The target is a histidine kinase from Oscillospiraceae, possibly a single domain of it.

Target sequence: MDTAIKDGDFQTNGSGLPVRISGAQELLQRVMFRLTVKKGSFFYDQQLGSRLYTLKGSYGNREALSETAMQMVREALKPMAEVTPLGVRAGMTGPDQLSLTVSLLADRKQMELEVLI

Starting minibinder sequence: MSEFEGPSAEDAEDLAELIEEALKNGSPELAERVVEKIREFAEKYGLPGAEQFIELFLELYKKLKDYSPEQRRYAGRVYAEDFEELFEKALAQ

Predicted starting complex, target first:
């Protein structure tokens, strides 16, 4: 499973990189970490991670796929009280690569990230 | 919450700092040292599953290569903090 941060609010515009850490940006990185780890594969915390990797090869009904992915995202992010998953949209970015666009509320800001499977 | 101090806590913190440096610099040499240090850490404290830590680190290292140096510094610090927490969980087992 491969994950990527979308270019929406990940800024280097004009003013340079902020020295002070944005709460939303920090939470987004922590979300990426939890979505990257395969749930159950980490011996010391078997609840850490997501089941999103199990969706590889499931490219049929995008509405059902998005619903299933949303359940998996909620499961993975349940320990993060600071983050609220808002939705998941499923798409294809290549002939054999599933793209999941995860929308979430972090530090009162709506953010998006992309999970490639 | 009482702070655990001692050689294991110091080792976990030192390893997390090396992880941060490897991620923020995108350095293959530092990444190799992280892998070696994770194995040494696991052997020293009798921890199974060193390869799980290594796989996760290499995944994040590869992902961050597409970031700018400034973005790598930011993400690297956050991820290093996540690793330190995982090391502490492993030590508490």
């Amino acid at each position: 499973m491969d994950t990527a941060i979308k270019d929406g609010d990940f800024q280097t515009n004009g003013s340079g990189l902020p020295v002070r850490i944005s709460g939303a940006q920090e939470l987004l990185q922590r979300v990426m970490f939890r979505l990257t780890v395969k749930k159950g594969s980490f011996f010391y915390d078997q609840q850490l991670g997501s089941r999103l990797y199990t969706l590889k090869g499931s490219y049929g009904n995008r509405e059902a796929l998005s619903e299933t992915a949303m359940q998996m995202v909620r499961e993975a992010l349940k320990p993060m009280a600071e983050v609220t998953p808002l939705g998941v949209r499923a798409g294809m970015t290549g002939p054999d690569q599933l793209s999941l666009t995860v929308s979430l509320l972090a530090d009162r800001k709506q953010m998006e990230l992309e999970v490639l499977i | 919450m009482s702070e655990f101090e001692g050689p294991s806590a110091e080792d976990a913190e030192d390893l997390a700092e090396l992880i941060e440096e490897a991620l923020k610099n995108g350095s293959p040499e530092l990444a190799e040292r992280v892998v070696e240090k994770i194995r040494e850490f696991a052997e020293k404290y009798g921890l199974p599953g060193a390869e799980q830590f290594i796989e996760l680190f290499l995944e994040l290292y590869k992902k961050l290569k597409d970031y700018s140096p400034e973005q790598r510094r930011y993400a690297g610090r956050v991820y290093a903090e996540d690793f330190e927490e995982l090391f502490e969980k492993a030590l508490a087992q």

All structures and binding effects described here were predicted by computation, and none should be taken as an experimental result.

Round 1 made three mutations in the starting binder: Q52→E and L60→M in helix 3, and E70→Q in helix 4. The starting design could not be placed on the target with confidence, so none of the old residues had a known partner. Predicted affinity fell, and the starting design remained the parent, the best design so far and the base for the next mutations. The variant had no dependable pose either, leaving no contacts to explain the loss.

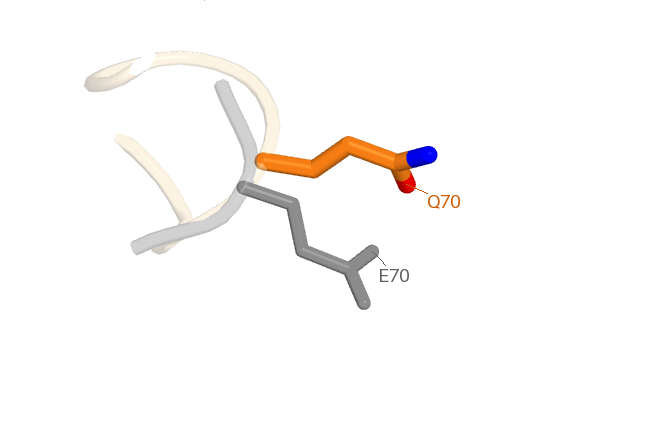
Binder E70→Q, with the old binder laid onto the new pose and no target residue near enough to draw; close-ups show the old side chain in gray, the new one in orange and target residues in blue. The close-ups each come from a single predicted structure, whose polar contacts are dashed; the text counts only contacts that most of the models share.

Round 2 tried E59→L, exchanging an acid in helix 3, its contacts likewise unknown, for a hydrophobic side chain. Predicted affinity was essentially unchanged, and the parent was kept. The added nonpolar surface did not settle the binder into a definite position.

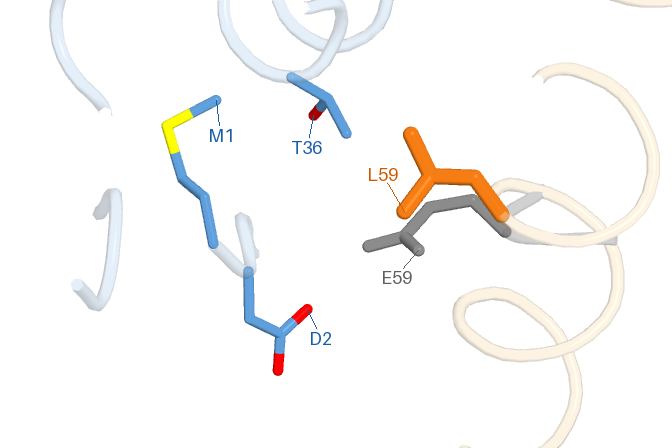
Binder E59→L, shown with target M1, D2 and T36.

Round 3 combined L47→M in a loop, F53→V in helix 3 and A90→K in helix 4, again at positions without established contacts. The set lowered predicted affinity and was discarded. The pose stayed uncertain, and the loss could not be assigned to any one of the three.

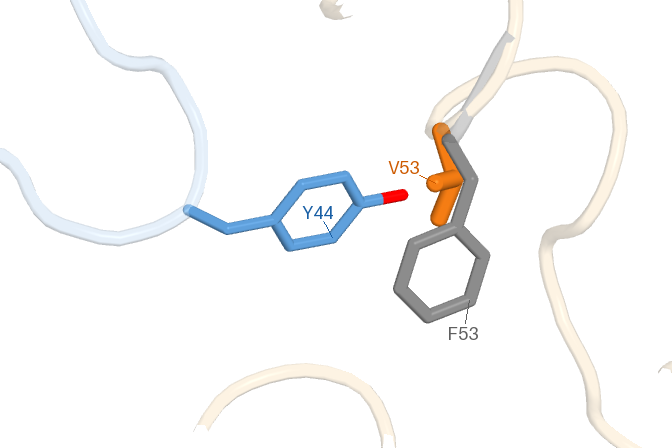
Binder F53→V near target Y44, with the old binder laid onto the new pose.

In round 4, D66→R reversed a charge in helix 3, while Y74→V and K89→L put aliphatic side chains into helix 4. What the old residues touched was unknown. Predicted affinity rose, and the triple mutant became the parent.

The binder now had a credible pose. Its R66 formed a salt bridge with target E114, L89 grazed target Y44, and V74 made no consistent contact. An aspartate at position 66 would be expected to repel E114 in this arrangement, which makes the charge reversal a plausible contributor. The mutations were never tested separately, however, so the gain belonged to all three as a set.

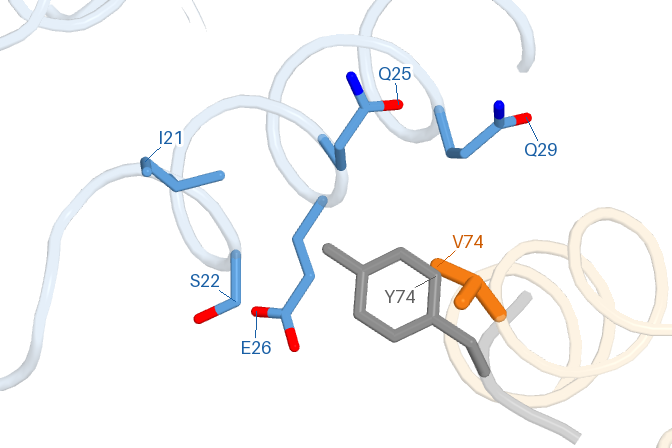
Binder Y74→V, shown with target I21, S22, Q25, E26 and Q29.

Round 5 introduced F53→K, E55→Q and Y67→T. In the parent, F53 lay against target F42 and Y44, E55 formed a salt bridge with target K38, and the loop residue Y67 brushed target Q29 and M32. Predicted affinity fell sharply, and the parent stood. The variant could no longer be placed reliably. Putting a charge against two aromatic rings, neutralizing one half of an ion pair and shortening a peripheral side chain could each have cost something, though their shares could not be separated.

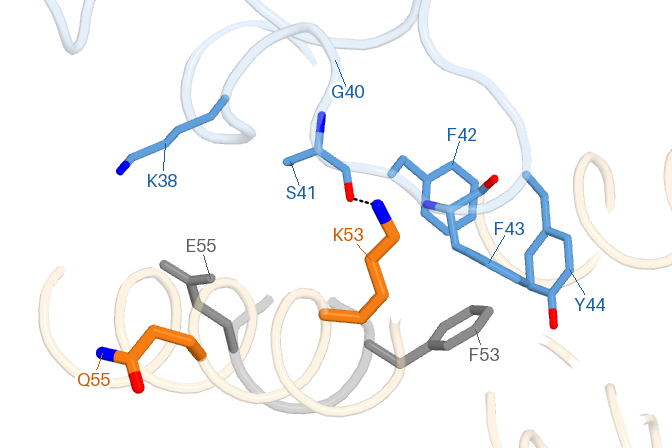
Binder F53→K and E55→Q, shown with target K38, G40, S41, F42, F43 and Y44.

Round 6 tested L47→M alone, at a loop position that made only glancing contact with target Y44. Predicted affinity fell and the mutation was dropped. The pose became uncertain too, more than so light a contact would explain. Branched leucine may have supported the binder's own loop better than flexible methionine could.

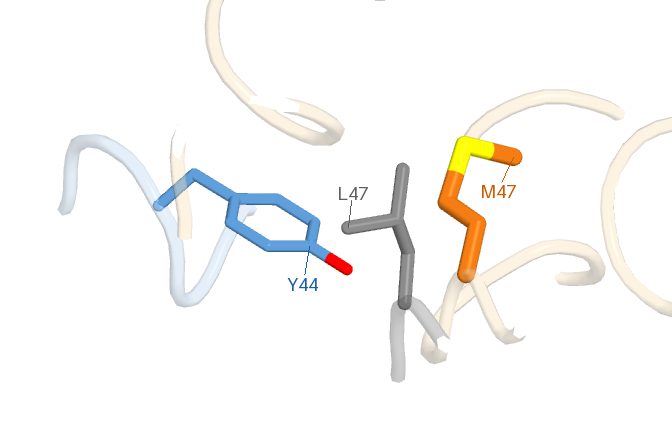
Binder L47→M beside target Y44.

Round 7 returned to the binder glutamate that paired with target K38, this time with the single mutation E55→F. The result was a fall in predicted affinity, so E55 stayed. No trustworthy pose emerged. Phenylalanine can lie along a lysine's hydrocarbon stem but cannot balance its charge, so the lost salt bridge was the likely cause. That reading also fitted round 5, where neutral glutamine had occupied this position.

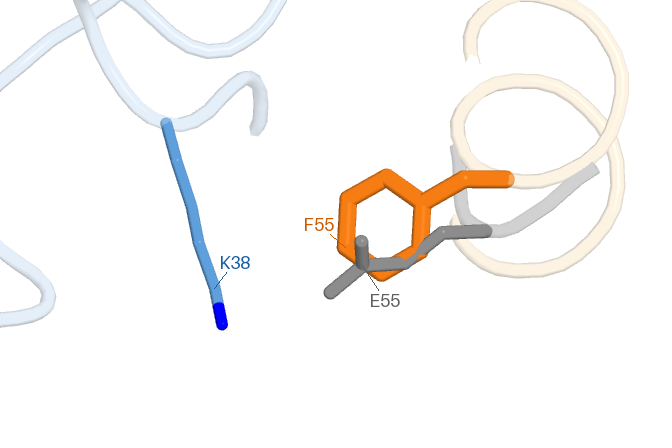
Binder E55→F beside target K38.

The mutation in round 8 was L86→T, in helix 4, where the leucine nestled among target F33, F42 and L48. Predicted affinity declined, and the parent was retained. The variant's placement was again unresolved. Threonine is shorter, carries a hydroxyl and is less favorable in a helix, so it probably filled this hydrophobic patch poorly.

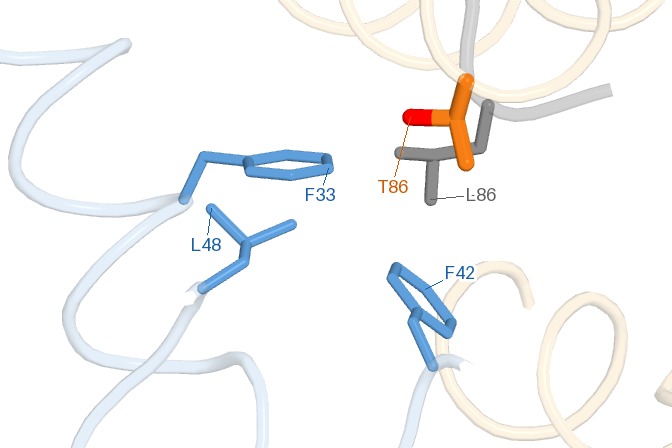
Binder L86→T, shown with target F33, F42 and L48.

Round 9 made V78→D, also in helix 4. The valine rested against E26, Q29 and R30 on a helix of the target. Predicted affinity dropped steeply, and the mutation was rejected. With it, the binder had no well-defined pose.

Polar neighbors do not necessarily call for a polar partner. Glutamate, glutamine and arginine all have nonpolar stems against which a valine can pack. Aspartate might have paired with target R30, but the likely costs of shedding water from a carboxylate and placing it near target E26 appear to have been greater.

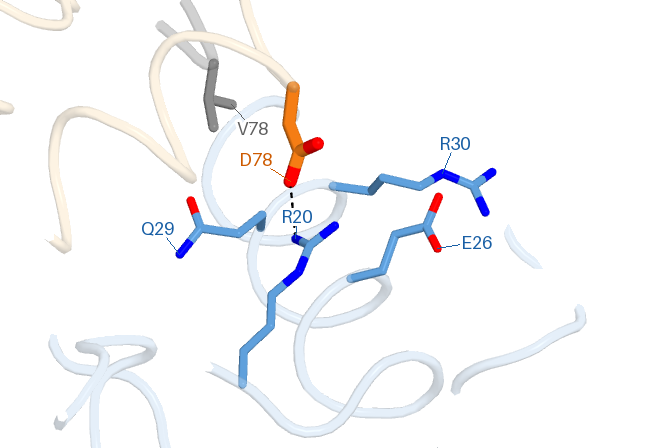
Binder V78→D, shown with target R20, E26, Q29 and R30.

Round 10 brought together Q52→M, E81→D and A90→E. Binder Q52 hydrogen-bonded to the backbone of target S41 and F43 and lay along the loop from S41 to F43. E81 formed a salt bridge with target R30, and A90 sat against target Y44. A large fall in predicted affinity followed, and none of the three was kept. The pose could not be established. Methionine lacks glutamine's hydrogen-bonding amide, aspartate has less reach than glutamate, and a bulky charge may not fit where alanine met a ring, but the round isolated none of these effects.

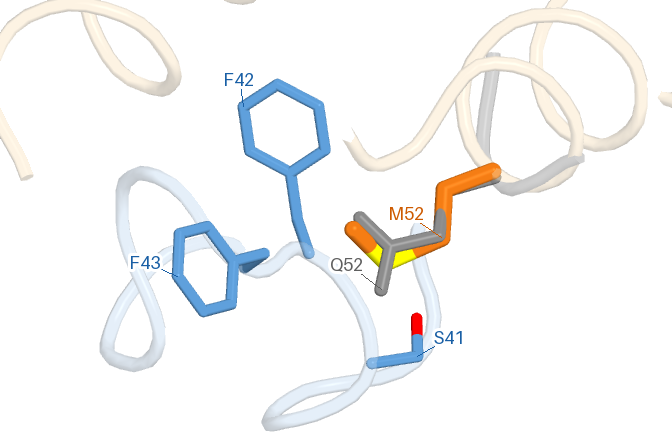
Binder Q52→M with target S41, F42 and F43, the variant laid onto the earlier design's pose.

Round 11 shortened an acid in helix 4 with E70→D. The glutamate had no persistent contact with the target. Predicted affinity held about level, and the parent was left as it was. The aspartate found no steady partner either, consistent with a position outside the working interface.

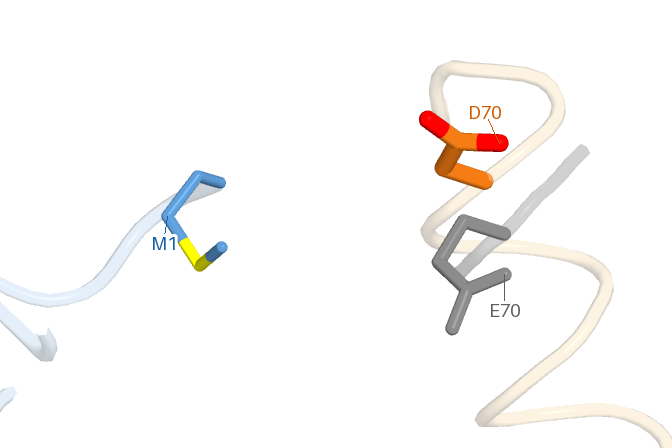
Binder E70→D, shown with target M1.

Round 12 lengthened another acid in the same helix with D82→E. The aspartate formed a salt bridge with target R30 and lay against target F33. Predicted affinity rose substantially, and this variant became the parent.

E82 kept both contacts and added a salt bridge to target R34, one helical turn beyond R30. The extra methylene probably gave the carboxylate enough reach to engage both arginines, and glutamate also suits a helix better than aspartate does. Elsewhere, binder V74 came to rest against target E26, while Q52 lost its packing against target S41.

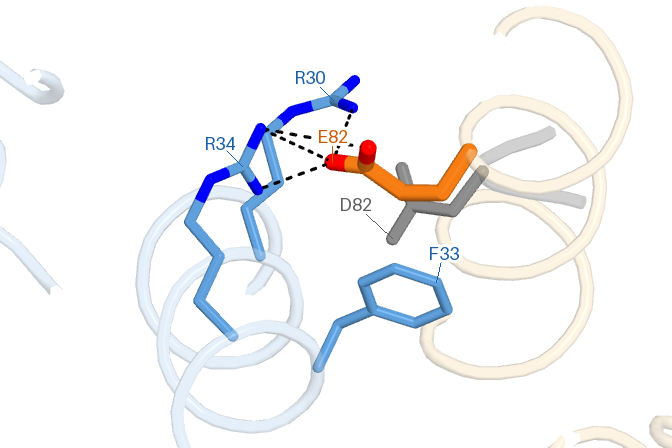
Binder D82→E, shown with target R30, F33 and R34.

Round 13 reversed the charge at that position with E82→K, replacing the glutamate that bridged target R30 and R34 and leaned on F33. Predicted affinity fell, and E82 was kept. The lysine still packed against F33, but both salt bridges were gone and its positive charge lay close to R34. Taken together, the three residues tried here suggested that the site rewarded negative charge as well as length.

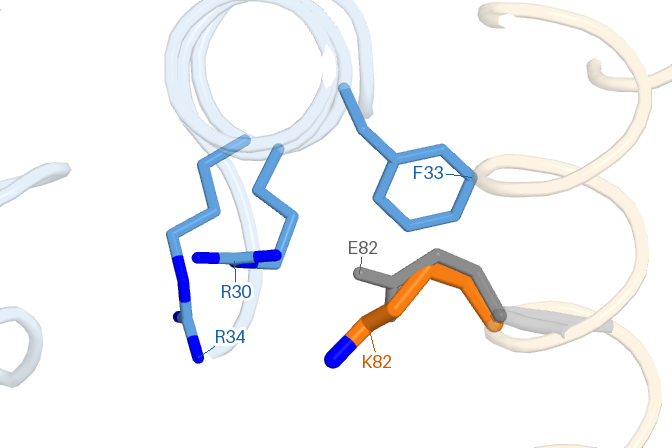
Binder E82→K, shown with target R30, F33 and R34.

Round 14 tested Y79→H in helix 4. The tyrosine hydrogen-bonded to target Q29 and packed against both Q29 and F33. The mutation lowered predicted affinity and was not carried forward. Histidine preserved the hydrogen bond and the same packing partners, although binder V74 lost touch with target E26. The contacts did not clearly account for the fall; a smaller, more polar ring may simply have covered F33 less well.

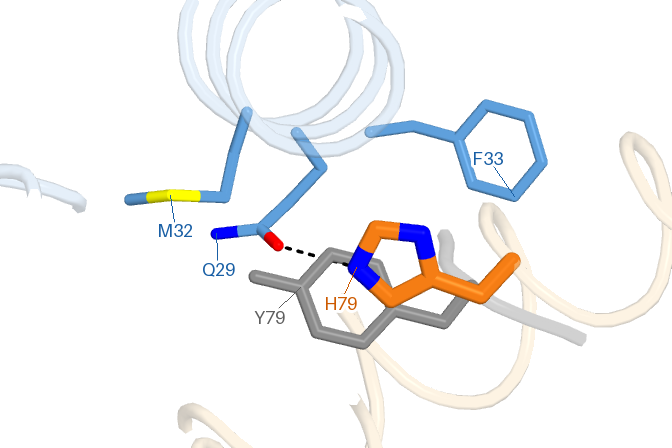
Binder Y79→H, shown with target Q29, M32 and F33.

In round 15 the mutation was L86→W. In the current parent, that leucine touched target F42 and L48. Predicted affinity fell by a wide margin, and leucine stayed.

The tryptophan reached target F33 as well as F42 and L48, but binder E59 parted from target T36, and V74 from target E26. The large ring may have pushed the helices out of their seat, gaining a local contact at the expense of the overall fit. With threonine also disfavored, the site appeared to need a hydrophobic side chain of intermediate size.

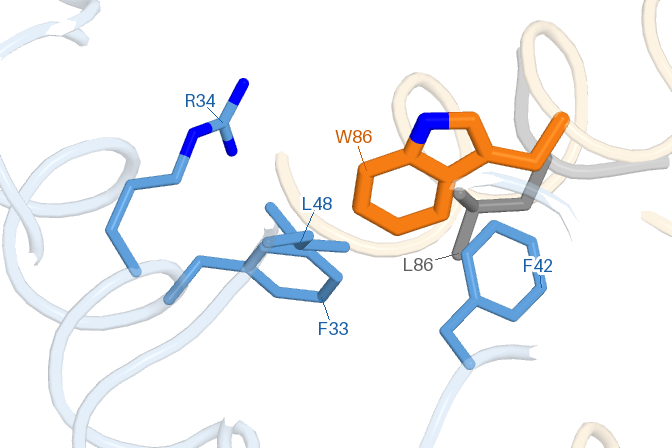
Binder L86→W, shown with target F33, R34, F42 and L48.

Round 16 made Q52→E on its own. The glutamine hydrogen-bonded to the backbone of target S41 and F43 and rested on F42. Predicted affinity rose, and the variant replaced the parent.

E52 packed against target S41 and F42 without those hydrogen bonds. Elsewhere, the salt bridge between binder R66 and target E114, which had lapsed in the parent, reappeared, and binder P48 lost contact with target Y44. The local contacts did not explain the gain, which may have come from a small shift of the whole binder. The same mutation had been part of the unfavorable set in round 1, a reminder that a combined result on one background says little about each member on another.

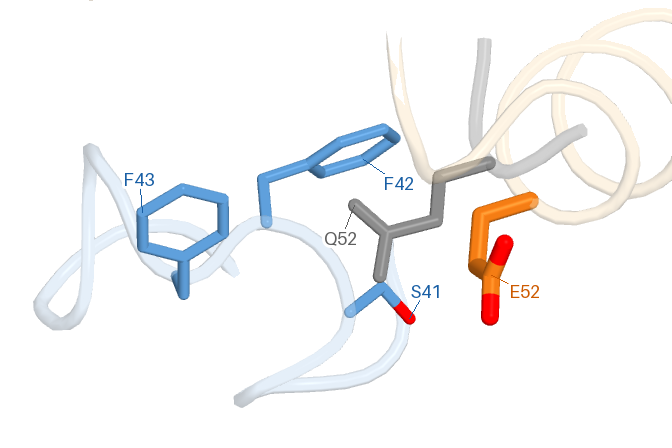
Binder Q52→E, shown with target S41, F42 and F43.

The design from round 16 was the best overall, carrying Q52→E, D66→R, Y74→V, D82→E and K89→L. Its predicted affinity was far above that of the starting design, and its interface was modelled with confidence.

Final minibinder sequence: MSEFEGPSAEDAEDLAELIEEALKNGSPELAERVVEKIREFAEKYGLPGAEEFIELFLELYKKLKRYSPEQRRVAGRVYAEEFEELFELALAQ

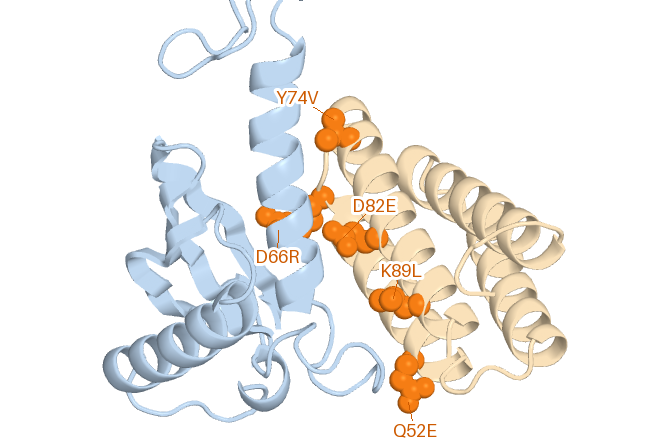
The final complex, with the target in pale blue, the binder in pale orange and the side chains that differ from the start as orange spheres.

The predictions favored a binder that laid helices 3 and 4 over the target's hydrophobic patch around F33 and F42. Binder F53, L56, L60, Y79, F83 and L86 covered this center, while L89, A90 and Q93 met target Y44. Among the positions tested singly, 86 preferred leucine to a smaller polar or a larger aromatic residue, 79 preferred tyrosine to histidine, and 78 preferred nonpolar valine to aspartate. Leucine also fared better than methionine at loop position 47.

Around that center, the predictions favored complementary charges with enough reach. The clearest case was glutamate at binder position 82, facing target R30 and R34, followed by glutamate at 55, facing target K38. Binder R66 and R77 paired with target E114 and E26, though neither was tested alone. Glutamate was preferred at 52 for reasons that remained unclear, and position 70 tolerated either acid. The changes to avoid were a positive charge beside the target's arginines, loss of the acid opposite K38, an acid at binder position 78, and excess bulk in the hydrophobic center.